The binder covers a broad surface of a VapC family toxin from the type II toxin-antitoxin system of a Chloroflexota bacterium: a helical face with hydrophobic patches and scattered charges, its neighboring loops, and an exposed strand edge. The binder is a 94-residue miniprotein that meets this surface with two strands and two helices. All structures and binding outcomes here come from computation, not experiment.

Target sequence: MVTWLVPGNRSYEMMRAWEAFESGEDHFMGPPLLYIETVSVIRRLAYRGLLTDEEARGIVKDFVALDIPTPVPHGLYELAYELAERYRVSKTYDACYVALARIYSCELLTMDQPLHAIAARDYPLIRLMSQ

Starting binder, the first running best: LFIFIFFGDDDDDGRGGRPRMISYDFDFDGSDLELMSSLVDFFKDMANKARDAAEDEDLPPEVRREYRRLARKLLAIYRRLASRFEENLRARRR

Structure prediction before any mutation:
Amino acid sequence: MVTWLVPGNRSYEMMRAWEAFESGEDHFMGPPLLYIETVSVIRRLAYRGLLTDEEARGIVKDFVALDIPTPVPHGLYELAYELAERYRVSKTYDACYVALARIYSCELLTMDQPLHAIAARDYPLIRLMSQ
Amino acid sequence: LFIFIFFGDDDDDGRGGRPRMISYDFDFDGSDLELMSSLVDFFKDMANKARDAAEDEDLPPEVRREYRRLARKLLAIYRRLASRFEENLRARRR
Repeated sequence: MVTWLVPGNRSYEMMRAWEAFESGEDHFMGPPLLYIETVSVIRRLAYRGLLTDEEARGIVKDFVALDIPTPVPHGLYELAYELAERYRVSKTYDACYVALARIYSCELLTMDQPLHAIAARDYPLIRLMSQ
Repeated sequence: LFIFIFFGDDDDDGRGGRPRMISYDFDFDGSDLELMSSLVDFFKDMANKARDAAEDEDLPPEVRREYRRLARKLLAIYRRLASRFEENLRARRR
């Protein structure tokens, strides 16, 4: 148990984000890794010569400036760990996305058949996009 | 990579208008052109979803205006990436 899991300023901020989401004011959210994964793709493209450095820097700046919310709700990482144990996987990345969907009561639409196969018994709102 | 996208409550399958989380996969196992294609598609789809929300008359006008702003910014990023992607395809054709 770590003290940052106890209610406090982070909990209040997460509750504010959830209330804004439920009121319809913030209908567009990303997972915690949204920015670093997307920025990493842009960097790889520049590194491999598919974007110039100037293009890549501009796209990163413009993407970050969108300010898409990436909230971390209470208990996310603990649930992700529990789900990784349950699914018998060594890493928590995919489990974290299932945990996030569970906490927010979202349908999780995915093309990842292995993830769907593992998680569907536990989380029936995971749907496979097969087309 | 998973992207969290919520739009209004127009669910007609009896699911009660539940918000949706949609995954987008960057194709790190493919060629660099395939990875770039994945990034282009990601921004295109985000722009389209933001535009659809901006056109949802069940949402308040101020919310629709914010989605319209977001859609325009996403579309601008998409256009730059798509234009460069097409240049890369022309440069790599056999």

## Mutant 1

What does R18->H/F28->L/L33->Q/R92->H do to the starting binder?

Result: Predicted affinity is about the same. Binder H18 keeps the arginine's hydrogen bond to the backbone of target S105, while binder L28 and Q33 give up packing against target V41 and L50. These losses appear tolerable.

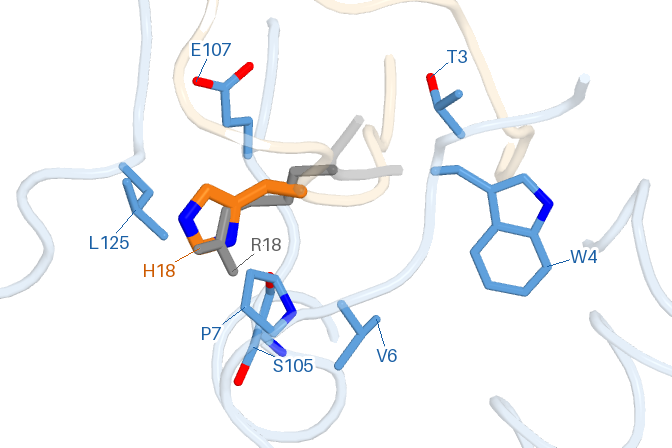
R18->H near target S105, E107 and L125, with the old side chain gray, the new one orange and target residues blue. Throughout, dashed lines are the polar contacts of just the one model drawn; the text goes by what most predictions agree on, which may be fewer bonds.

## Mutant 2

How does G17->P/R18->I/S23->L/F28->E fare?

Result: It comes out level in the prediction. Binder L23 cannot make serine's hydrogen bond to target T110, but reaches target Y97 and keeps the backbone pairing with L109. Added packing may offset the lost bond.

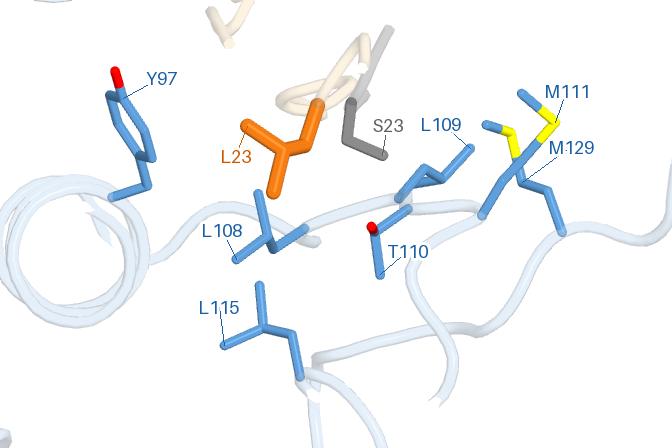
S23->L beside target Y97, L109 and T110.

## Mutant 3

What follows from F2->V/L59->V?

Result: Predicted affinity hardly moves. The smaller binder V2 still lies against target Y97 and L108, exchanging L115 for P31, so an aromatic ring seems dispensable here. Binder position 59 has no lasting contact either way.

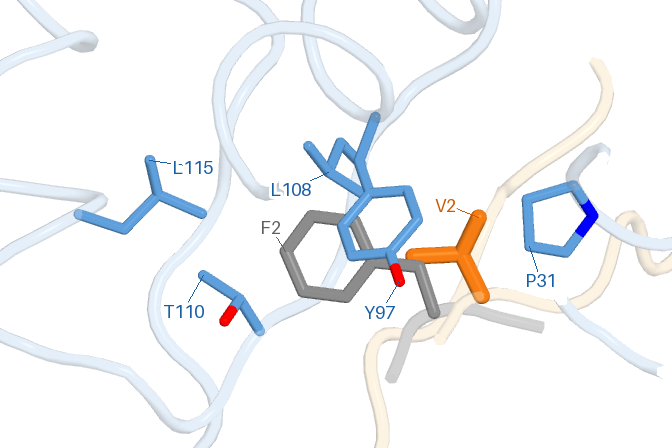
F2->V among target P31, Y97, L108 and L115.

## Mutant 4

Does F2->L/I3->L/F6->Y/M36->L change the prediction?

Result: Affinity is expected to stay similar. The first strand shifts, bringing binder L2 to target M29 and binder L3 to target F28, while binder Y6 loses its hold. The contacts do not explain why this costs so little.

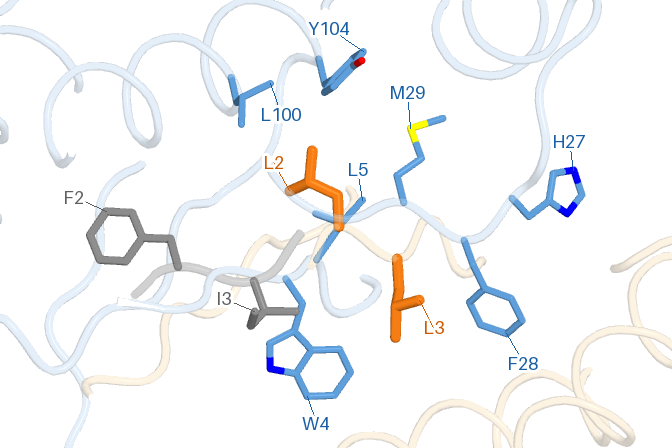
F2->L/I3->L near target F28 and M29, with the old binder overlaid on the new pose.

## Mutant 5

What is the effect of S23->L/F42->L?

Result: Predicted affinity holds steady. Binder L23 again trades a hydrogen bond to target T110 for contact with target Y97. Binder position 42 only grazes the target with either side chain.

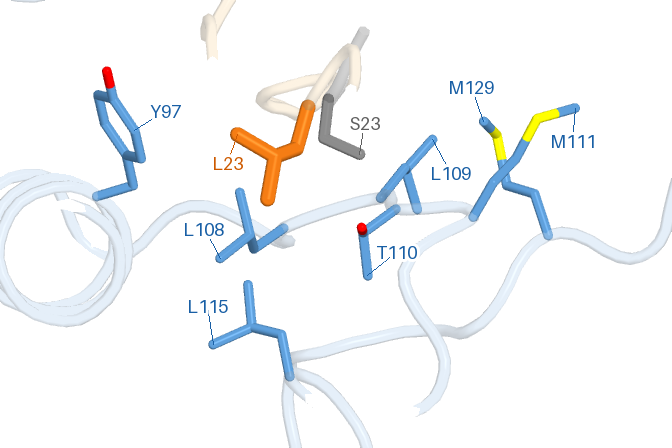
S23->L with target Y97, L108, L109 and T110.

## Mutant 6

Where does I5->L/L35->A/L59->K/Y67->R land?

Result: It roughly ties with the running best in the prediction. Binder L5 takes over from F4 in pairing with the backbone of target M29. Binder A35 and R67 lose hydrophobic packing, which the rearranged strand may make up for.

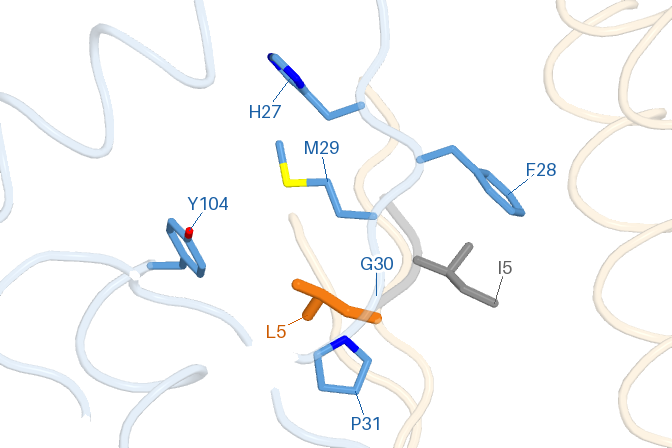
I5->L near target F28, M29 and Y104.

## Mutant 7

What happens with L1->S/R18->T/S23->L/D32->L?

Result: Predicted affinity is essentially unchanged. Binder L32 forfeits salt bridges to target R44 and R48 but stays against R48 and L50. Binder S1 gains backbone hydrogen bonds with target E37 and Y97, a possible compensation.

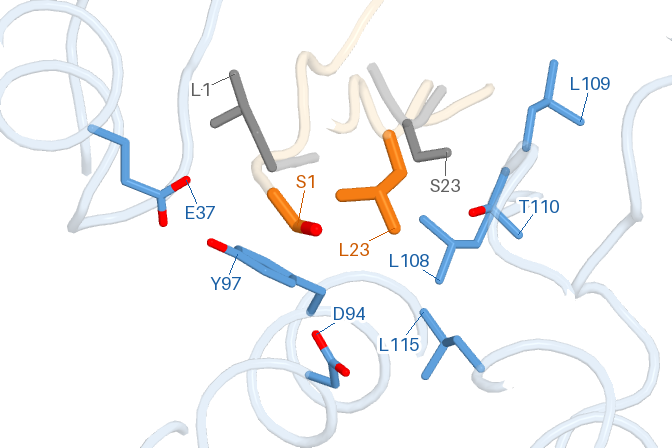
S23->L and L1->S with target E37, Y97 and T110.

## Mutant 8

How does F2->Y/I3->V/F7->H/R20->L compare?

Result: The prediction is about even. Binder Y2 rests on target P31, Y97 and L108, as valine does in mutant 3. Binder L20 loses the salt bridge to target E107 yet still covers E107 and L109, suggesting that the charge is optional.

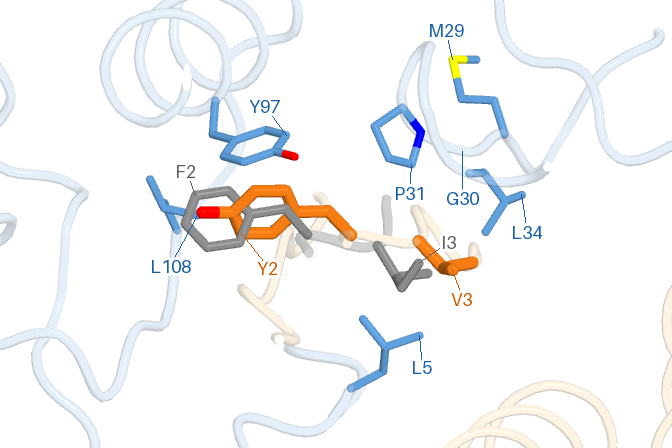
F2->Y/I3->V near target P31, L34, Y97 and L108.

## Mutant 9

What comes of F2->Y/P19->V/L35->R/N88->D?

Result: Predicted affinity falls. Binder R35 gives up leucine's contacts with target V41 and L45 and puts a positive charge beside target R44. Binder V19 loses backbone pairing with target E107, and binder D88 loses the hydrogen bond to target L50. Repulsion and lost bonds are both plausible causes.

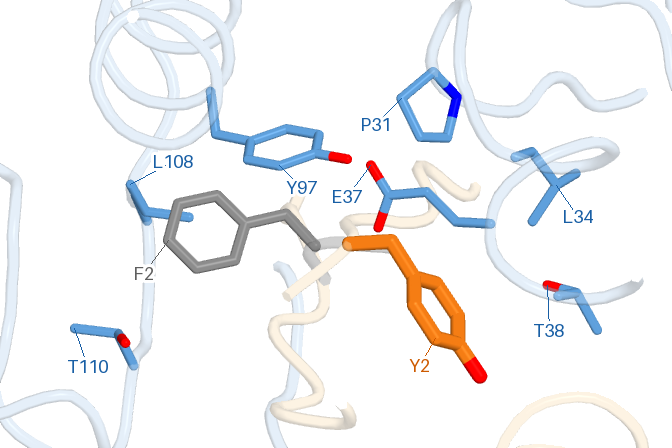
F2->Y with target E37, Y97 and L108.

## Mutant 10

What does F6->Y/F26->E/Y67->Q/R84->E do?

Result: It is expected to reduce affinity. Binder E84 faces target E55 with a like charge in place of a salt bridge, and binder positions 6, 26 and 67 lose their aromatic packing. The binder adopts a different pose, so blame is hard to assign.

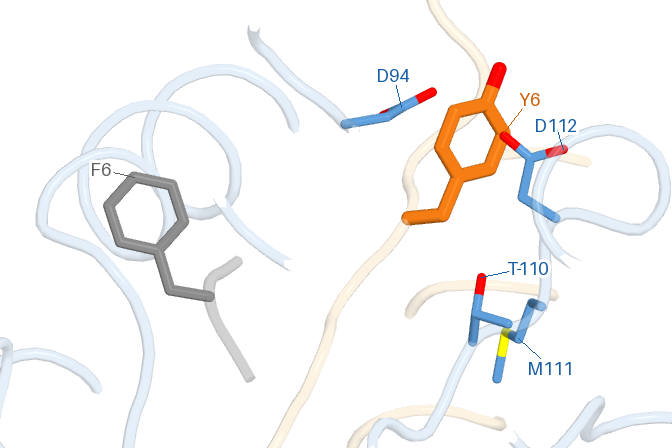
F6->Y near target D94 and D112, with the old binder overlaid on the new pose.

## Mutant 11

How does the binder respond to Y67->H/R84->H?

Result: Predicted affinity stays much the same, leaving the starting binder as the running best. Binder H67 remains against target H27 and F28, and binder H84 against target L51 and E55. Preserved packing may cushion the loss of hydrogen bonds and the salt bridge.

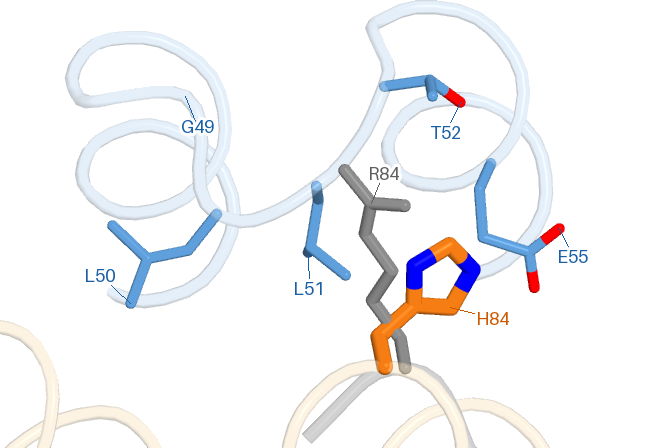
R84->H beside target L50, L51 and E55.

## Mutant 12

What is the outcome of F2->K/D25->P?

Result: Predicted affinity rises, and this becomes the running best. Binder F2 lies among target Y97, L108 and L115, whereas K2 forms salt bridges with target D94 and D112. Lysine's long, positive side chain suits that acidic pair, and binder F4 moves against target Y97.

Binder P25 adds contact with target M111 and removes an aspartate that has no stable partner. Better charge matching probably helps, though neither mutation is tested alone.

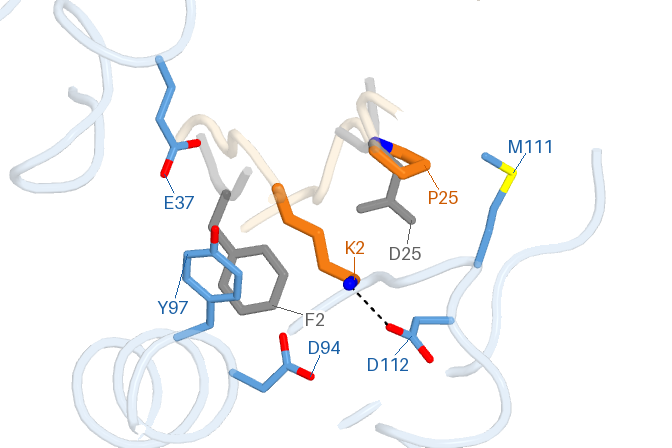
F2->K/D25->P with target D94, Y97, M111 and D112, the old binder overlaid on the new pose.

## Mutant 13

With binder K2 and P25 carried forward, what does R20->H/R84->H do?

Result: It comes out behind in the prediction. Both salt bridges, to target E107 and E55, disappear, although binder H84 hydrogen-bonds to the latter. Histidine is shorter than arginine and mostly neutral. Each bridge is lost without evident harm in mutant 8 or 11, so the double loss or the shifted pose may be responsible.

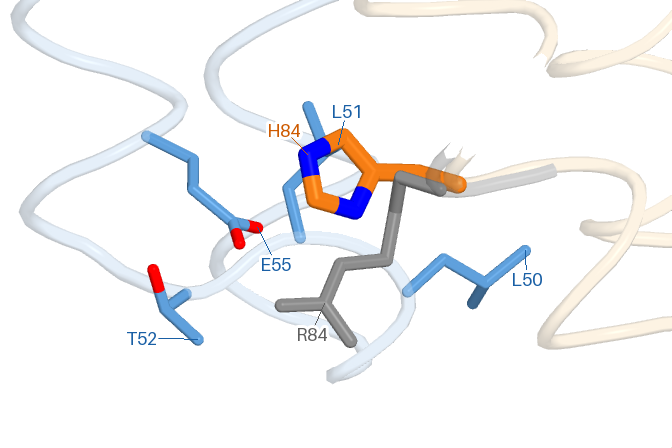
R84->H next to target L51, T52 and E55.

## Mutant 14

Does D11->E/S23->L make a difference?

Result: Little change in affinity is predicted. Binder position 11 stays off the interface. Binder L23 gains target Y97 and L108 at the price of the T110 hydrogen bond, apparently another even exchange.

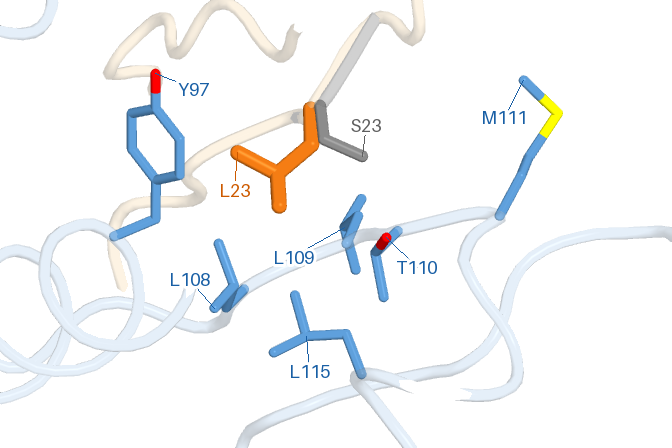
S23->L among target Y97, L108 and T110.

## Mutant 15

How does F4->Y/F28->E/L35->T/E62->L turn out?

Result: Predicted affinity is far lower. Binder E28 and T35 both let go of target V41 and largely of R44, while binder Y4 brings a hydroxyl among target P31, Y97 and L108. Binder positions 28 and 35 tolerate separate losses in mutants 2 and 6, so the cause may be stripping both at once, burying the hydroxyl, or both.

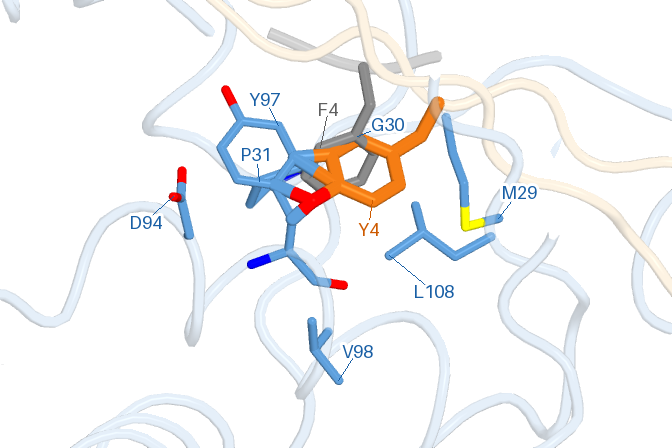
F4->Y among target P31, Y97 and L108.

## Mutant 16

What follows from R20->I/I22->Y?

Result: The prediction shows no clear change. Binder I20 drops the salt bridge to target E107 but stays on L109, and binder Y22 extends to target M129. Nonpolar contact again seems an adequate substitute for this bridge.

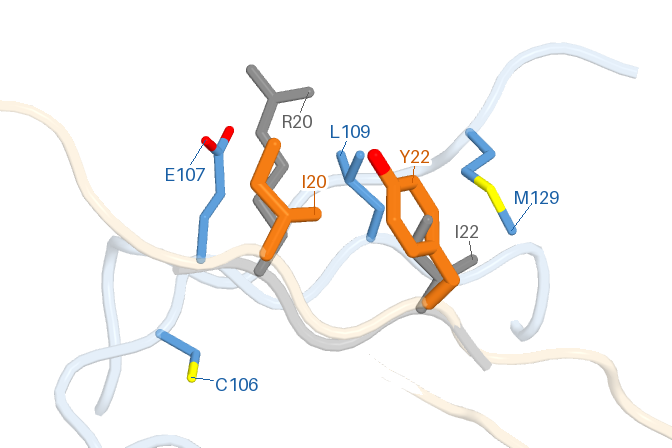
R20->I/I22->Y beside target E107, L109 and M129.

## Mutant 17

Where does I5->M/F6->I/P19->L/R69->K land?

Result: It comes out ahead in the prediction, and all four mutations join the running best. Binder M5 adds target G30 to its contacts with F28 and L34. Binder I6 keeps its backbone pairing with target M29 but releases C106, while binder L19 holds target C106 and also reaches Y104. Binder G8 now pairs with the backbone of target H27.

A smaller residue at binder position 6 and a larger one at 19 may fit this hydrophobic patch better together. Binder K69 makes no lasting contact, and no mutation's share is isolated.

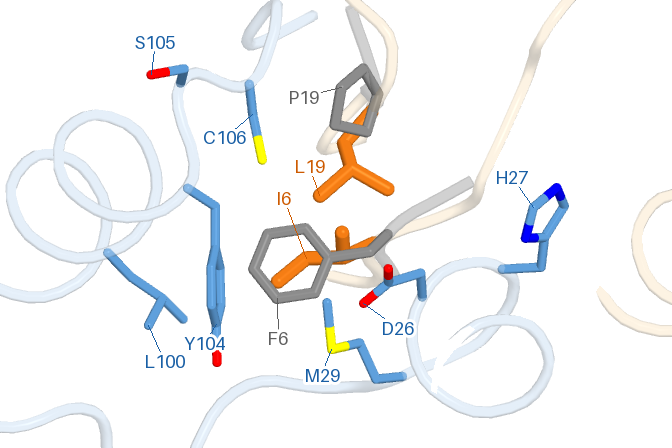
F6->I/P19->L with target M29, L100, Y104 and C106.

## Mutant 18

What is the effect of G8->Q/L19->W?

Result: The pair is expected to reduce affinity. Binder Q8 loses glycine's backbone pairing with target H27. Binder W19 leaves target Y104 for W4 and M29, while remaining paired with E107. Either the lost bond or the bulky ring could account for the decline.

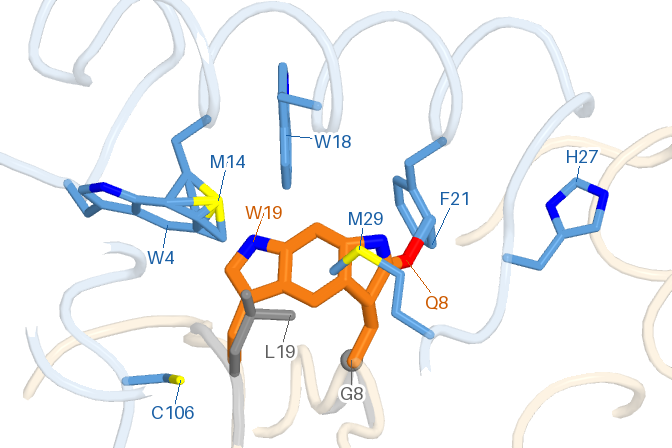
G8->Q/L19->W near target W4, H27, M29 and C106.

## Mutant 19

What happens when K2->F/M5->I/I6->F/L19->P restores these starting residues?

Result: Predicted affinity is lower. The salt bridges to target D94 and D112 vanish, and pairing with target M29 slips from binder position 6 to 5. Binder F6 merely brushes target H27, and binder P19 no longer reaches target Y104. The retained binder P25 and K69 are thus not enough to match the running best.

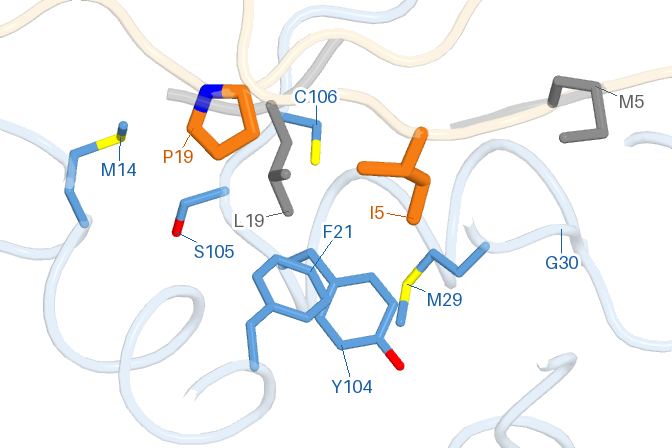
L19->P and M5->I with target M29, Y104 and C106.

## The final design and what the target wants

The best design in the prediction is mutant 17, which carries F2->K/I5->M/F6->I/P19->L/D25->P/R69->K relative to the start. Its predicted affinity is higher than the starting binder's, and its interface is modelled with confidence.

Final sequence: LKIFMIFGDDDDDGRGGRLRMISYPFDFDGSDLELMSSLVDFFKDMANKARDAAEDEDLPPEVRREYRKLARKLLAIYRRLASRFEENLRARRR

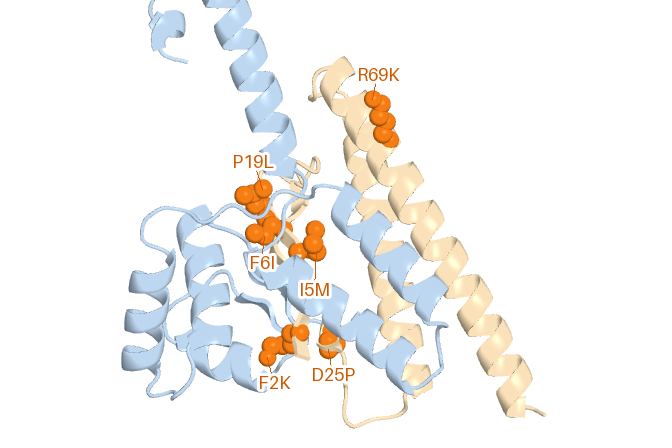
The final complex, with the target pale blue, the binder pale orange and side chains that differ from the start as orange spheres.

On the binder's first strand, the predictions favor a positive side chain at position 2, facing target D94 and D112, followed by hydrophobic residues: binder F4 against target P31, Y97 and L108, and binder M5 and I6 along the target loop around M29. Binder I6 and G8 supply backbone pairing. This strand shifts readily, so one mutation can alter its neighbors' contacts.

On the second strand, they favor backbone pairing from binder positions 19, 21 and 23 to target E107 and L109. Medium-sized hydrophobic residues, binder L19 and M21, cover the patch around target Y104 and C106, and binder P25 meets target M111. Binder positions 18, 20 and 23 accept some variety.

Across the target's helical face, they favor nonpolar binder residues at 26, 28, 35 and 39 over target V41 and L45, and at 70, 74, 77 and 81 over target L66, F63 and I59. Complementary charges border these patches: binder D32 with target R44 and R48, binder R80 with target D62, and binder R84 with target E55.

The predictions disfavor designs that put like charges beside target R44 or E55, replace both binder R20 and R84 with histidine, make binder positions 4, 28 and 35 more polar together, or enlarge binder positions 8 and 19 to glutamine and tryptophan. Because every mutant combines mutations, these preferences are firmer for the combinations than for any single residue.